Scientist: The surface this antibody Fv covers is made mainly of a helix, the loop that follows it, and a second loop nearer the N terminus. It belongs to the CRISPR-associated endoribonuclease Cas2 from Bacillota.

The target sequence is: MLVLVVYDINTKFKHGEKRLLKIGQKCHSYGRRVQNSTYECIVDQSEYLKLKKAILDIIEMEVDSVRFYNLGKNYRTKIEVYGLDNGIDVDDNLIF

The starting design is: VH: QVQLQESGPGLVKPSETLSLTCTVSGFSVEDYVHHWVRQAPGKGLEWLGVILYEDETFYNTPFTSRLTISVDTSKNQFSLKLSSVTAADTAVYYCARSHSAILYHWGQGTLVTVSS VL: EIVLTQSPDFQSVTPKEKVTITCRASQSVGFALHWYQQKPDQSPKLLIKHVDELLSGIPSRFSGSGSGTDFTLTINSLEAEDAATYYCQQGIKRPLTFGQGTKLEIK

Here is the predicted structure of the unmutated complex.
């Protein structure tokens, strides 16, 4: 299934830049960045639970926010893209 | 090495202000989120409020008019003031450090008795 | 505000028995449900975070389960040192709230 992960990390709160880096790295283990702070993750149910718990350990819920949108298995019919193609894309060789 | 320790008067007269200080060590007070929690004798835990940093605070509804939580970064401390106390405010007061509203580290607690 | 209701309020148990404590939330708290142990005259101690994640140093006889509104703390084969009051706590919305507590005593 595809899960859309959308996050907003408060970089003004202490360690905010580190949390931002960590949440991006964790999401990248399961998917690809399609916008700033937005990942499309391909996961099964077990991987989805692991991803959620990992993200909850990274964020500071009192100053950060994260949203999980489960688009299911037939997700292609639920996504339309206009303009520049997906924004931020990473090489298949994971160049950072 | 992470430690929190409450200090302040153990006895406060009705209508006066209860004032407590939490001294932290092993970390800088401004780098974490801090809470006050109390427990009346023989009762459960009651969340009082939280301070994030730079005076951003959130208080439990019954305390919004009486409670002030503040931070002194130069002393590595945060504080609680509860005005207009009554016997109902008699409790053990705990300071705590959290991450994502999980209270990982607690002080030892200090009993405050409100009595004439 | 989210109300957490624990059951039972009190239980007297024989050592080596399995103990189950429930916590029911008035609305969904997702995985933001945590368990604390408080022994007499001590501060609370975090046992389990995020429903089922044991903290370092917590004996494996403790476990947690559930999701959404219904949660369970289980002690498999109770030990004498487990005599304490147990609290659930939600951390999804302010104000933070605790269950009323479950006191366990050893027969």
């Amino acid at each position: 299934m595809l899960v859309l992960v959308v996050y907003d990390i408060n970089t003004k709160f202490k360690h905010g830049e580190k949390r931002l880096l960590k949440i991006g790295q964790k999401c990248h283990s399961y998917g690809r960045r399609v916008q700033n702070s937005t990942y499309e993750c391909i996961v099964d149910q077990s991987e989805y639970l692991k991803l959620k718990k990992a993200i909850l350990d990274i964020i500071e819920m009192e100053v950060d926010s994260v949203r999980f949108y489960n688009l299911g298995k037939n997700y292609r019919t639920k996504i339309e893209v206009y303009g520049l193609d997906n924004g931020i894309d990473v090489d298949d060789n994971l160049i950072f | 090495q992470v430690q929190l320790q409450e200090s302040g008067p153990g006895l406060v007269k009705p209508s006066e202000t209860l004032s407590l200080t939490c001294t932290v060590s092993g970390f800088s007070v401004e780098d974490y989120v801090h809470h006050w929690v109390r427990q009346a004798p023989g009762k459960g835990l009651e969340w009082l409020g939280v301070i994030l940093y730079e005076d951003e605070t959130f208080y439990n509804t019954p305390f919004t008019s009486r409670l002030t939580i503040s931070v002194d970064t130069s002393k590595n401390q945060f504080s609680l003031k509860l005005s207009s106390v009554t016997a109902a405010d008699t409790a053990v007061y705990y300071c705590a450090r959290s991450h994502s509203a999980i209270l990982y580290h607690w002080g030892q607690g200090t009993l405050v008795t409100v009595s004439s | 505000e989210i109300v957490l209701t624990q059951s039972p309020d009190f239980q007297s148990v024989t050592p080596k028995e399995k103990v189950t404590i429930t916590c029911r939330a008035s609305q969904s708290v997702g995985f933001a449900l945590h368990w604390y142990q408080q022994k007499p005259d001590q501060s609370p101690k975090l046992l389990i975070k995020h429903v089922d994640e044991l903290l370092s140093g917590i004996p494996s006889r403790f476990s947690g389960s559930g999701s959404g509104t219904d949660f369970t703390l289980t002690i498999n084969s109770l030990e004498a040192e487990d005599a304490a009051t147990y609290y659930c706590q939600q951390g999804i919305k302010r104000p933070l709230t605790f269950g009323q507590g479950t006191k366990l005593e050893i027969k």

Colleague: The structures and binding outcomes here are all computed, not measured. HC and LC mark the binder's heavy and light chains, numbered sequentially along each, and residues without a chain label belong to the target. Each step is compared with the working design, the best variant up to that point.

Scientist: If the LC A32->V variant were made, would it lose grip on the target?

Colleague: No, its predicted grip tightens. The starting design has no reliable placement on Cas2, so there are no earlier contacts to compare. The new valine in CDR-L1 just grazes target L56 and M61, and its extra bulk may suit those hydrophobic neighbours. It enters the working design.

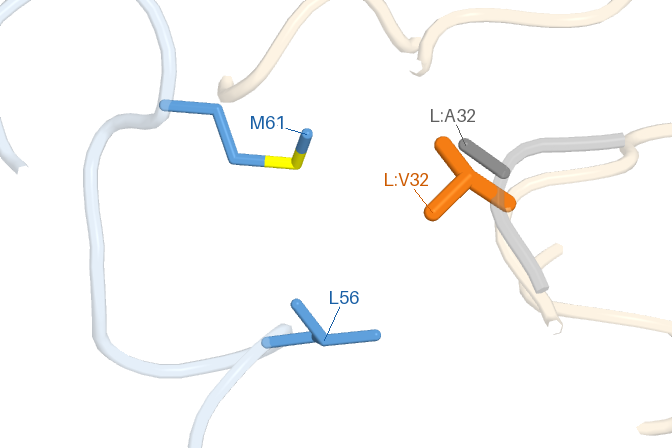
LC A32->V is shown with the old side chain in gray, the new one in orange, and target L56 and M61 in blue. Throughout, dashed lines are the polar contacts of just the one model drawn; the text goes by what most predictions agree on, which may be fewer bonds.

Scientist: True or false: LC E53->R would boost affinity for the target.

Colleague: False; predicted affinity falls steeply, so the glutamate stays. In CDR-L2 it lies close to target D57, another negative charge, yet with arginine the binder has no dependable pose. That contact does not explain the loss, though repulsion from nearby target K53 is one possibility.

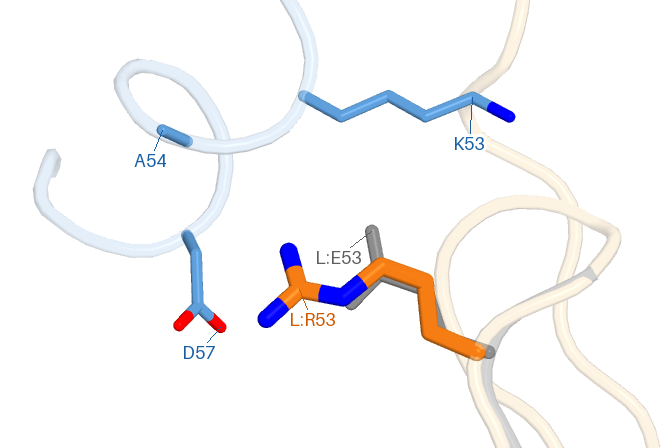
LC E53->R is shown with target K53, A54 and D57.

Scientist: True or false: the LC F31->I variant binds less tightly than the working design.

Colleague: False; it is predicted to bind more tightly, and it carries forward. The CDR-L1 phenylalanine rests against L49, K52 and K53 on the target helix. Isoleucine keeps those contacts and also reaches L56, suggesting that a branched aliphatic side chain fits this face better than a flat ring.

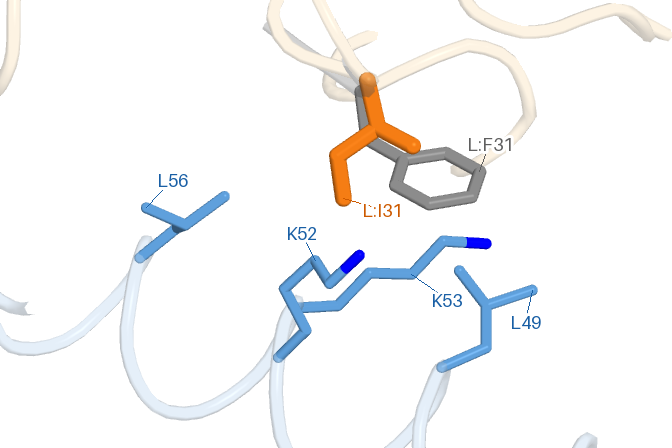
LC F31->I is shown with target L49, K52, K53 and L56.

Scientist: Does HC L52->D/LC K49->N strengthen or weaken the complex?

Colleague: It greatly weakens the modelled complex, and neither substitution is kept. HC L52 in CDR-H2 lies against target E62, while the framework residue LC K49 forms a salt bridge with D57. The variant has no clear binding position. Placing an acid beside E62 and removing the positive partner of D57 could each hurt, but this step cannot separate them.

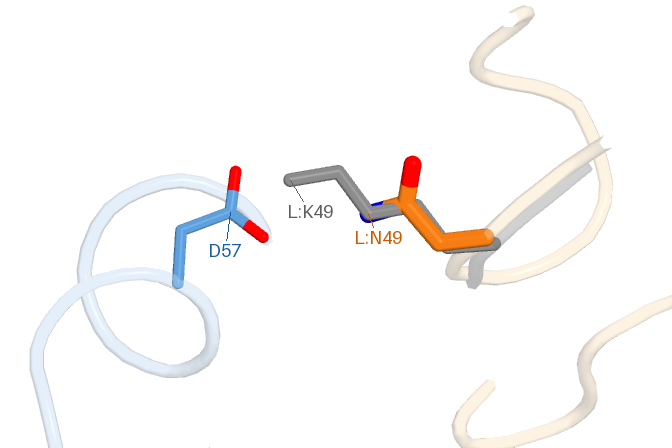
LC K49->N is shown with target D57.

Scientist: Would an HC V33->I variant lose its hold on the target?

Colleague: No, its hold is expected to tighten, and it becomes the working design. Valine in CDR-H1 only brushes target E60 and E62, whereas isoleucine settles against both. The added carbon probably fills space beside the glutamates, since even charged residues offer nonpolar surface. The gain comes despite HC H99 losing its packing against E60.

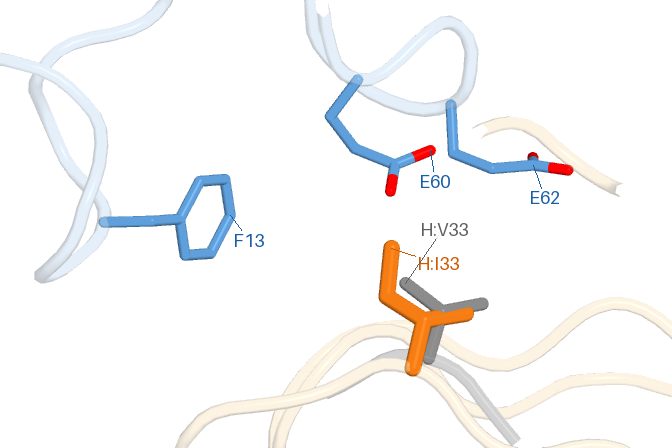
HC V33->I is shown with target F13, E60 and E62.

Scientist: True or false: HC S100->W/LC H50->L would raise affinity.

Colleague: False; computed affinity drops sharply, and both are set aside. HC S100 in CDR-H3 hydrogen bonds to the backbone of target I59 and M61, nestles against M61, and bonds to E60 through its own backbone. LC H50 in CDR-L2 leans on L56. After the substitutions, no trustworthy pose emerges. Tryptophan may be too large for the serine's place, but the leucine could share the blame.

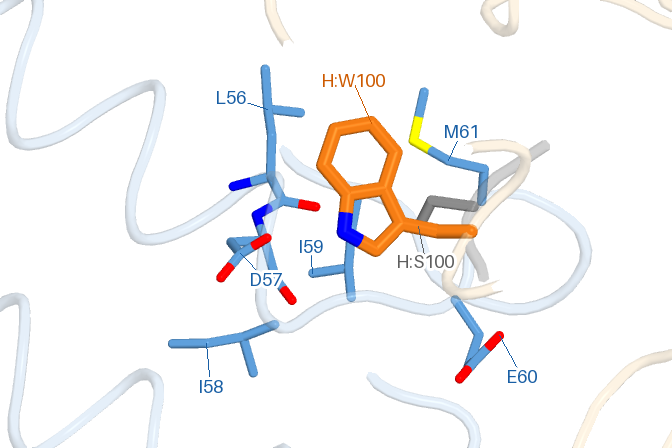
HC S100->W is shown with target residues L56 through M61.

Scientist: True or false: the HC S100->K variant binds less tightly than the working design.

Colleague: True, it is predicted to bind far less tightly, so serine remains. The lysine variant cannot be placed on the target with confidence. Acidic target residues are close by, but a long, charged side chain presumably cannot reproduce the small hydroxyl's close bonds to the I59 and M61 backbone.

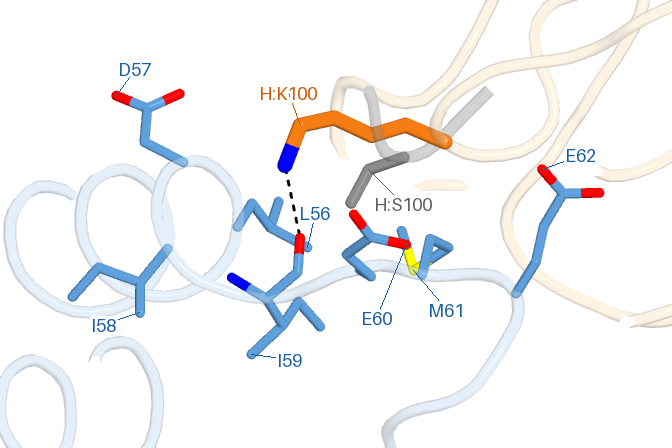
HC S100->K is shown with target residues L56 through E62.

Scientist: Does HC D31->N make the complex stronger or weaker?

Colleague: Neither; predicted binding is about the same, and the working design keeps aspartate. This CDR-H1 residue lies against target K14 and forms a salt bridge with it. Asparagine preserves the packing without the bridge, which suggests that this charge pair adds little overall.

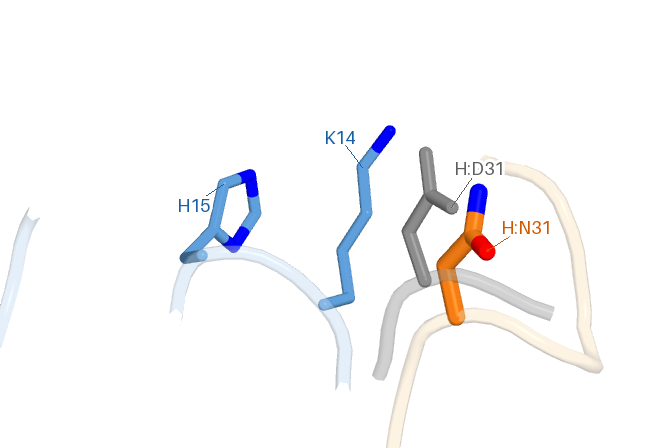
HC D31->N is shown with target K14 and H15.

Scientist: If LC K49->R were made, would the binder lose grip?

Colleague: Yes, its modelled grip loosens, so lysine stays. Both residues form a salt bridge with target D57. The variant even adds packing elsewhere, HC Y53 against V63 and HC E54 against F13, so the contacts do not account for the decline.

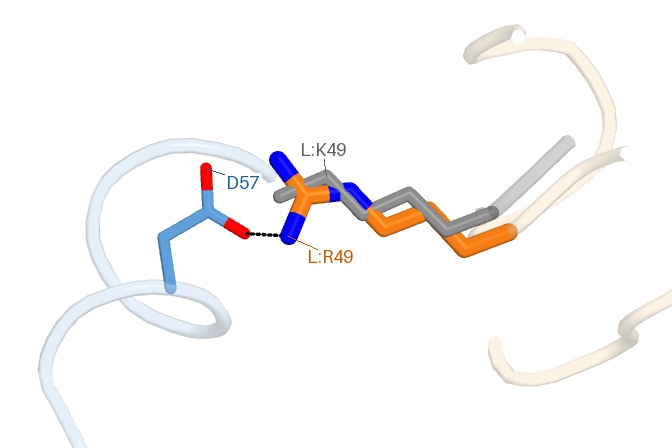
LC K49->R is shown with target D57.

Scientist: True or false: HC S100->R would improve affinity.

Colleague: False; predicted affinity is much lower, and the substitution is dropped. Where serine bonds to the target backbone at I59 and M61, arginine leaves the binder without a well-defined pose. As with lysine, the likely difficulty is fitting a long side chain so close to the loop.

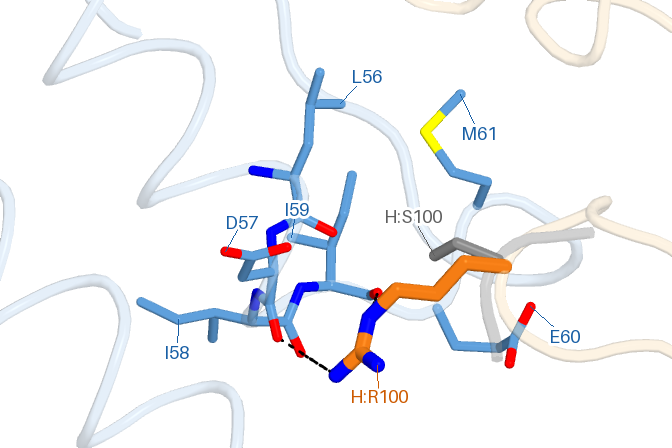
HC S100->R is shown with target residues L56 through M61.

Scientist: True or false: the HC Y53->D/HC A101->R variant binds less tightly than the working design.

Colleague: False; it is predicted to bind far more tightly, and both substitutions carry forward. In CDR-H3, alanine scarcely reaches target E60 and E62, while arginine lies along E62 and forms a salt bridge with it. In CDR-H2, tyrosine's packing against F13 gives way to aspartate's faint contact with F13 and K14.

CDR-H1 also gains hydrogen bonds through its backbone, from HC E30 and HC Y32 to K14 and from HC D31 to H15, although HC D31 stops packing against K14. Both the salt bridge and these bonds plausibly help, but neither substitution can take the credit from this step alone.

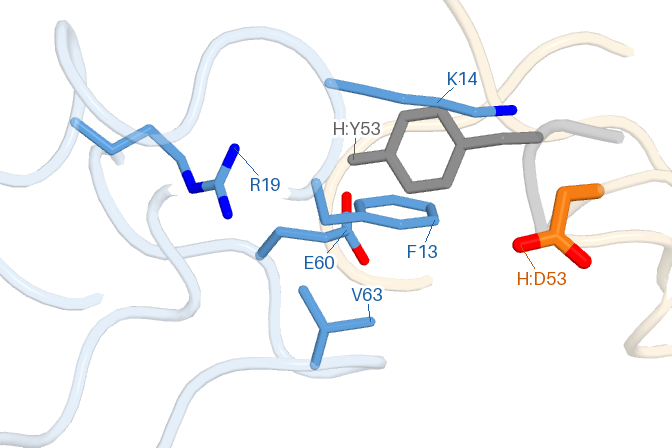
HC Y53->D is shown with target F13, K14, R19, E60 and V63.

Scientist: Does HC R101->G strengthen or weaken the complex?

Colleague: It weakens the predicted complex, so arginine is retained. Glycine gives up the packing and salt bridge with target E62 and makes no lasting contact of its own. HC H99 also loses a hydrogen bond to the D57 backbone. This supports a contribution from the arginine, though glycine may also make the loop more flexible.

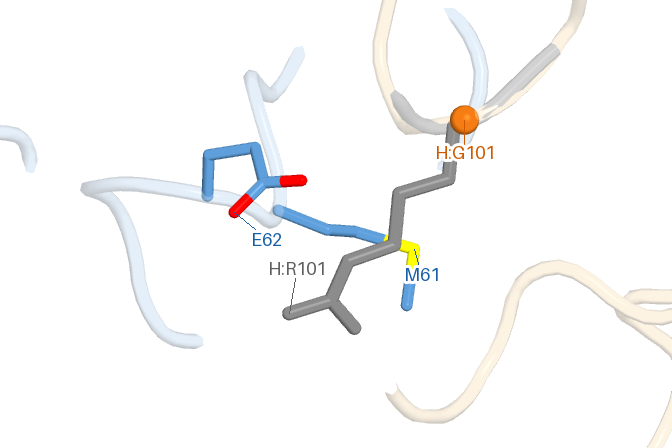
HC R101->G is shown with target M61 and E62.

Scientist: Would HC I33->L/HC V50->R loosen the binder's grip?

Colleague: Yes, the computed grip loosens, and neither is adopted. Leucine sits against target F13, E60 and E62, as isoleucine does. In CDR-H2, arginine turns valine's glancing contact with E62 into a salt bridge, while the backbone bond from HC D31 to H15 disappears. E62 already pairs with HC R101, so another positive partner may offer little, but either substitution could cause the loss.

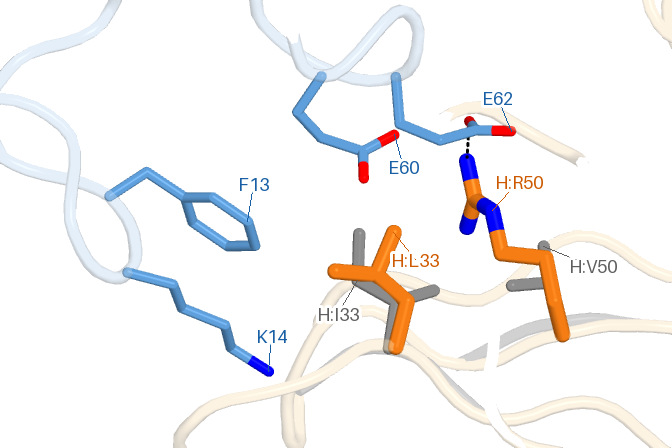
HC I33->L/HC V50->R is shown with target F13, K14, E60 and E62.

Scientist: True or false: HC S100->R would boost affinity in the current working design.

Colleague: False; predicted affinity again falls a long way, and serine stays. This time there is a pose to inspect. Arginine keeps the backbone bond to target E60, bonds to the D57 backbone and presses against D57 and I59. However, serine's bonds to I59 and M61 are gone, as is its packing against M61, which HC R101 now contacts. HC H99 also loses its bonds to the D57 and I59 backbone and its packing against E60. The larger residue seems to disrupt a network that its new contacts cannot replace.

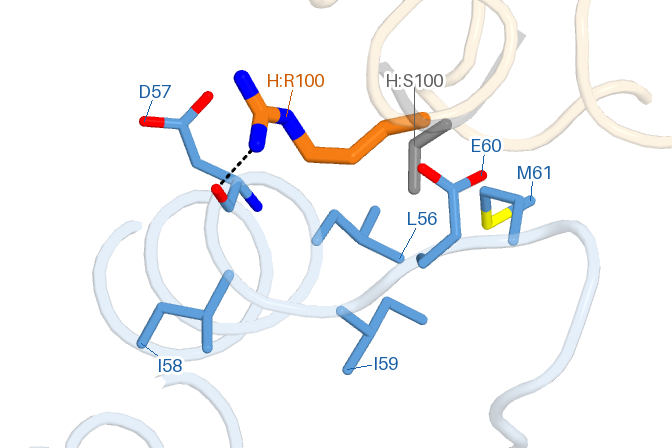
HC S100->R is shown with target residues L56 through M61.

Scientist: True or false: the HC R101->Q variant binds less tightly than the working design.

Colleague: True, its modelled binding is weaker, so arginine stays. Glutamine still lies against target E62, but offers a neutral hydrogen bond in place of the salt bridge. Together with the glycine result, this suggests that positive charge matters here.

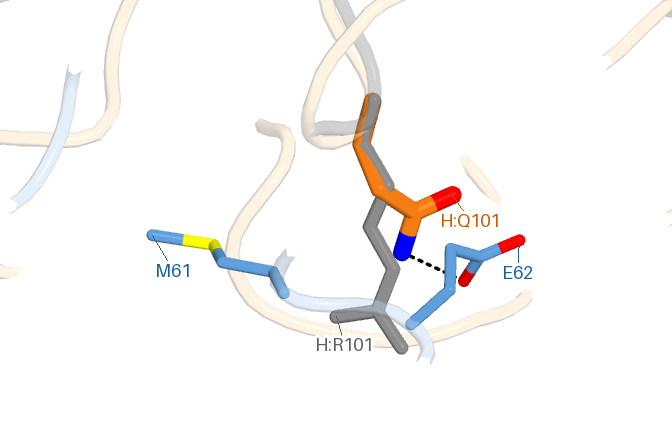
HC R101->Q is shown with target M61 and E62.

Scientist: Which design ranks best overall?

Colleague: The one carrying HC V33->I/HC Y53->D/HC A101->R/LC F31->I/LC A32->V. It is predicted to bind far better than the starting design, and its interface is modelled with confidence.

Its sequence is: VH: QVQLQESGPGLVKPSETLSLTCTVSGFSVEDYIHHWVRQAPGKGLEWLGVILDEDETFYNTPFTSRLTISVDTSKNQFSLKLSSVTAADTAVYYCARSHSRILYHWGQGTLVTVSS VL: EIVLTQSPDFQSVTPKEKVTITCRASQSVGIVLHWYQQKPDQSPKLLIKHVDELLSGIPSRFSGSGSGTDFTLTINSLEAEDAATYYCQQGIKRPLTFGQGTKLEIK

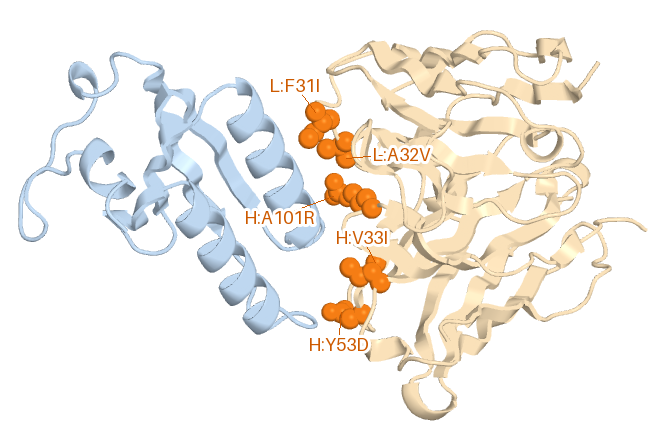
The whole complex is shown with the target in pale blue, the binder in pale orange, and side chains that differ from the start as orange spheres.

Scientist: What does this target want from a binder?

Colleague: On the target loop from I59 to E62, the predictions favor a small hydrogen-bonding serine at HC 100, with HC H99 also bonding to the target backbone. They favor arginine at HC 101, which joins LC R94 in pairing with E62. Aliphatic HC I33 and HC L52 cover F13 and E62, while the CDR-H1 backbone bonds to K14 and H15.

Along the helix and beside M61, they favor branched hydrophobic residues, isoleucine at LC 31 and valine at LC 32. LC K49 and LC H50 give D57 a salt bridge and a hydrogen bond, and LC D52 pairs with K53.

The predictions argue against long side chains at HC 100, against glycine or glutamine at HC 101, and against arginine at LC 49 or LC 53. Much of this surface is acidic, but added positive charge appears to help only where it fits without disturbing the contacts around it.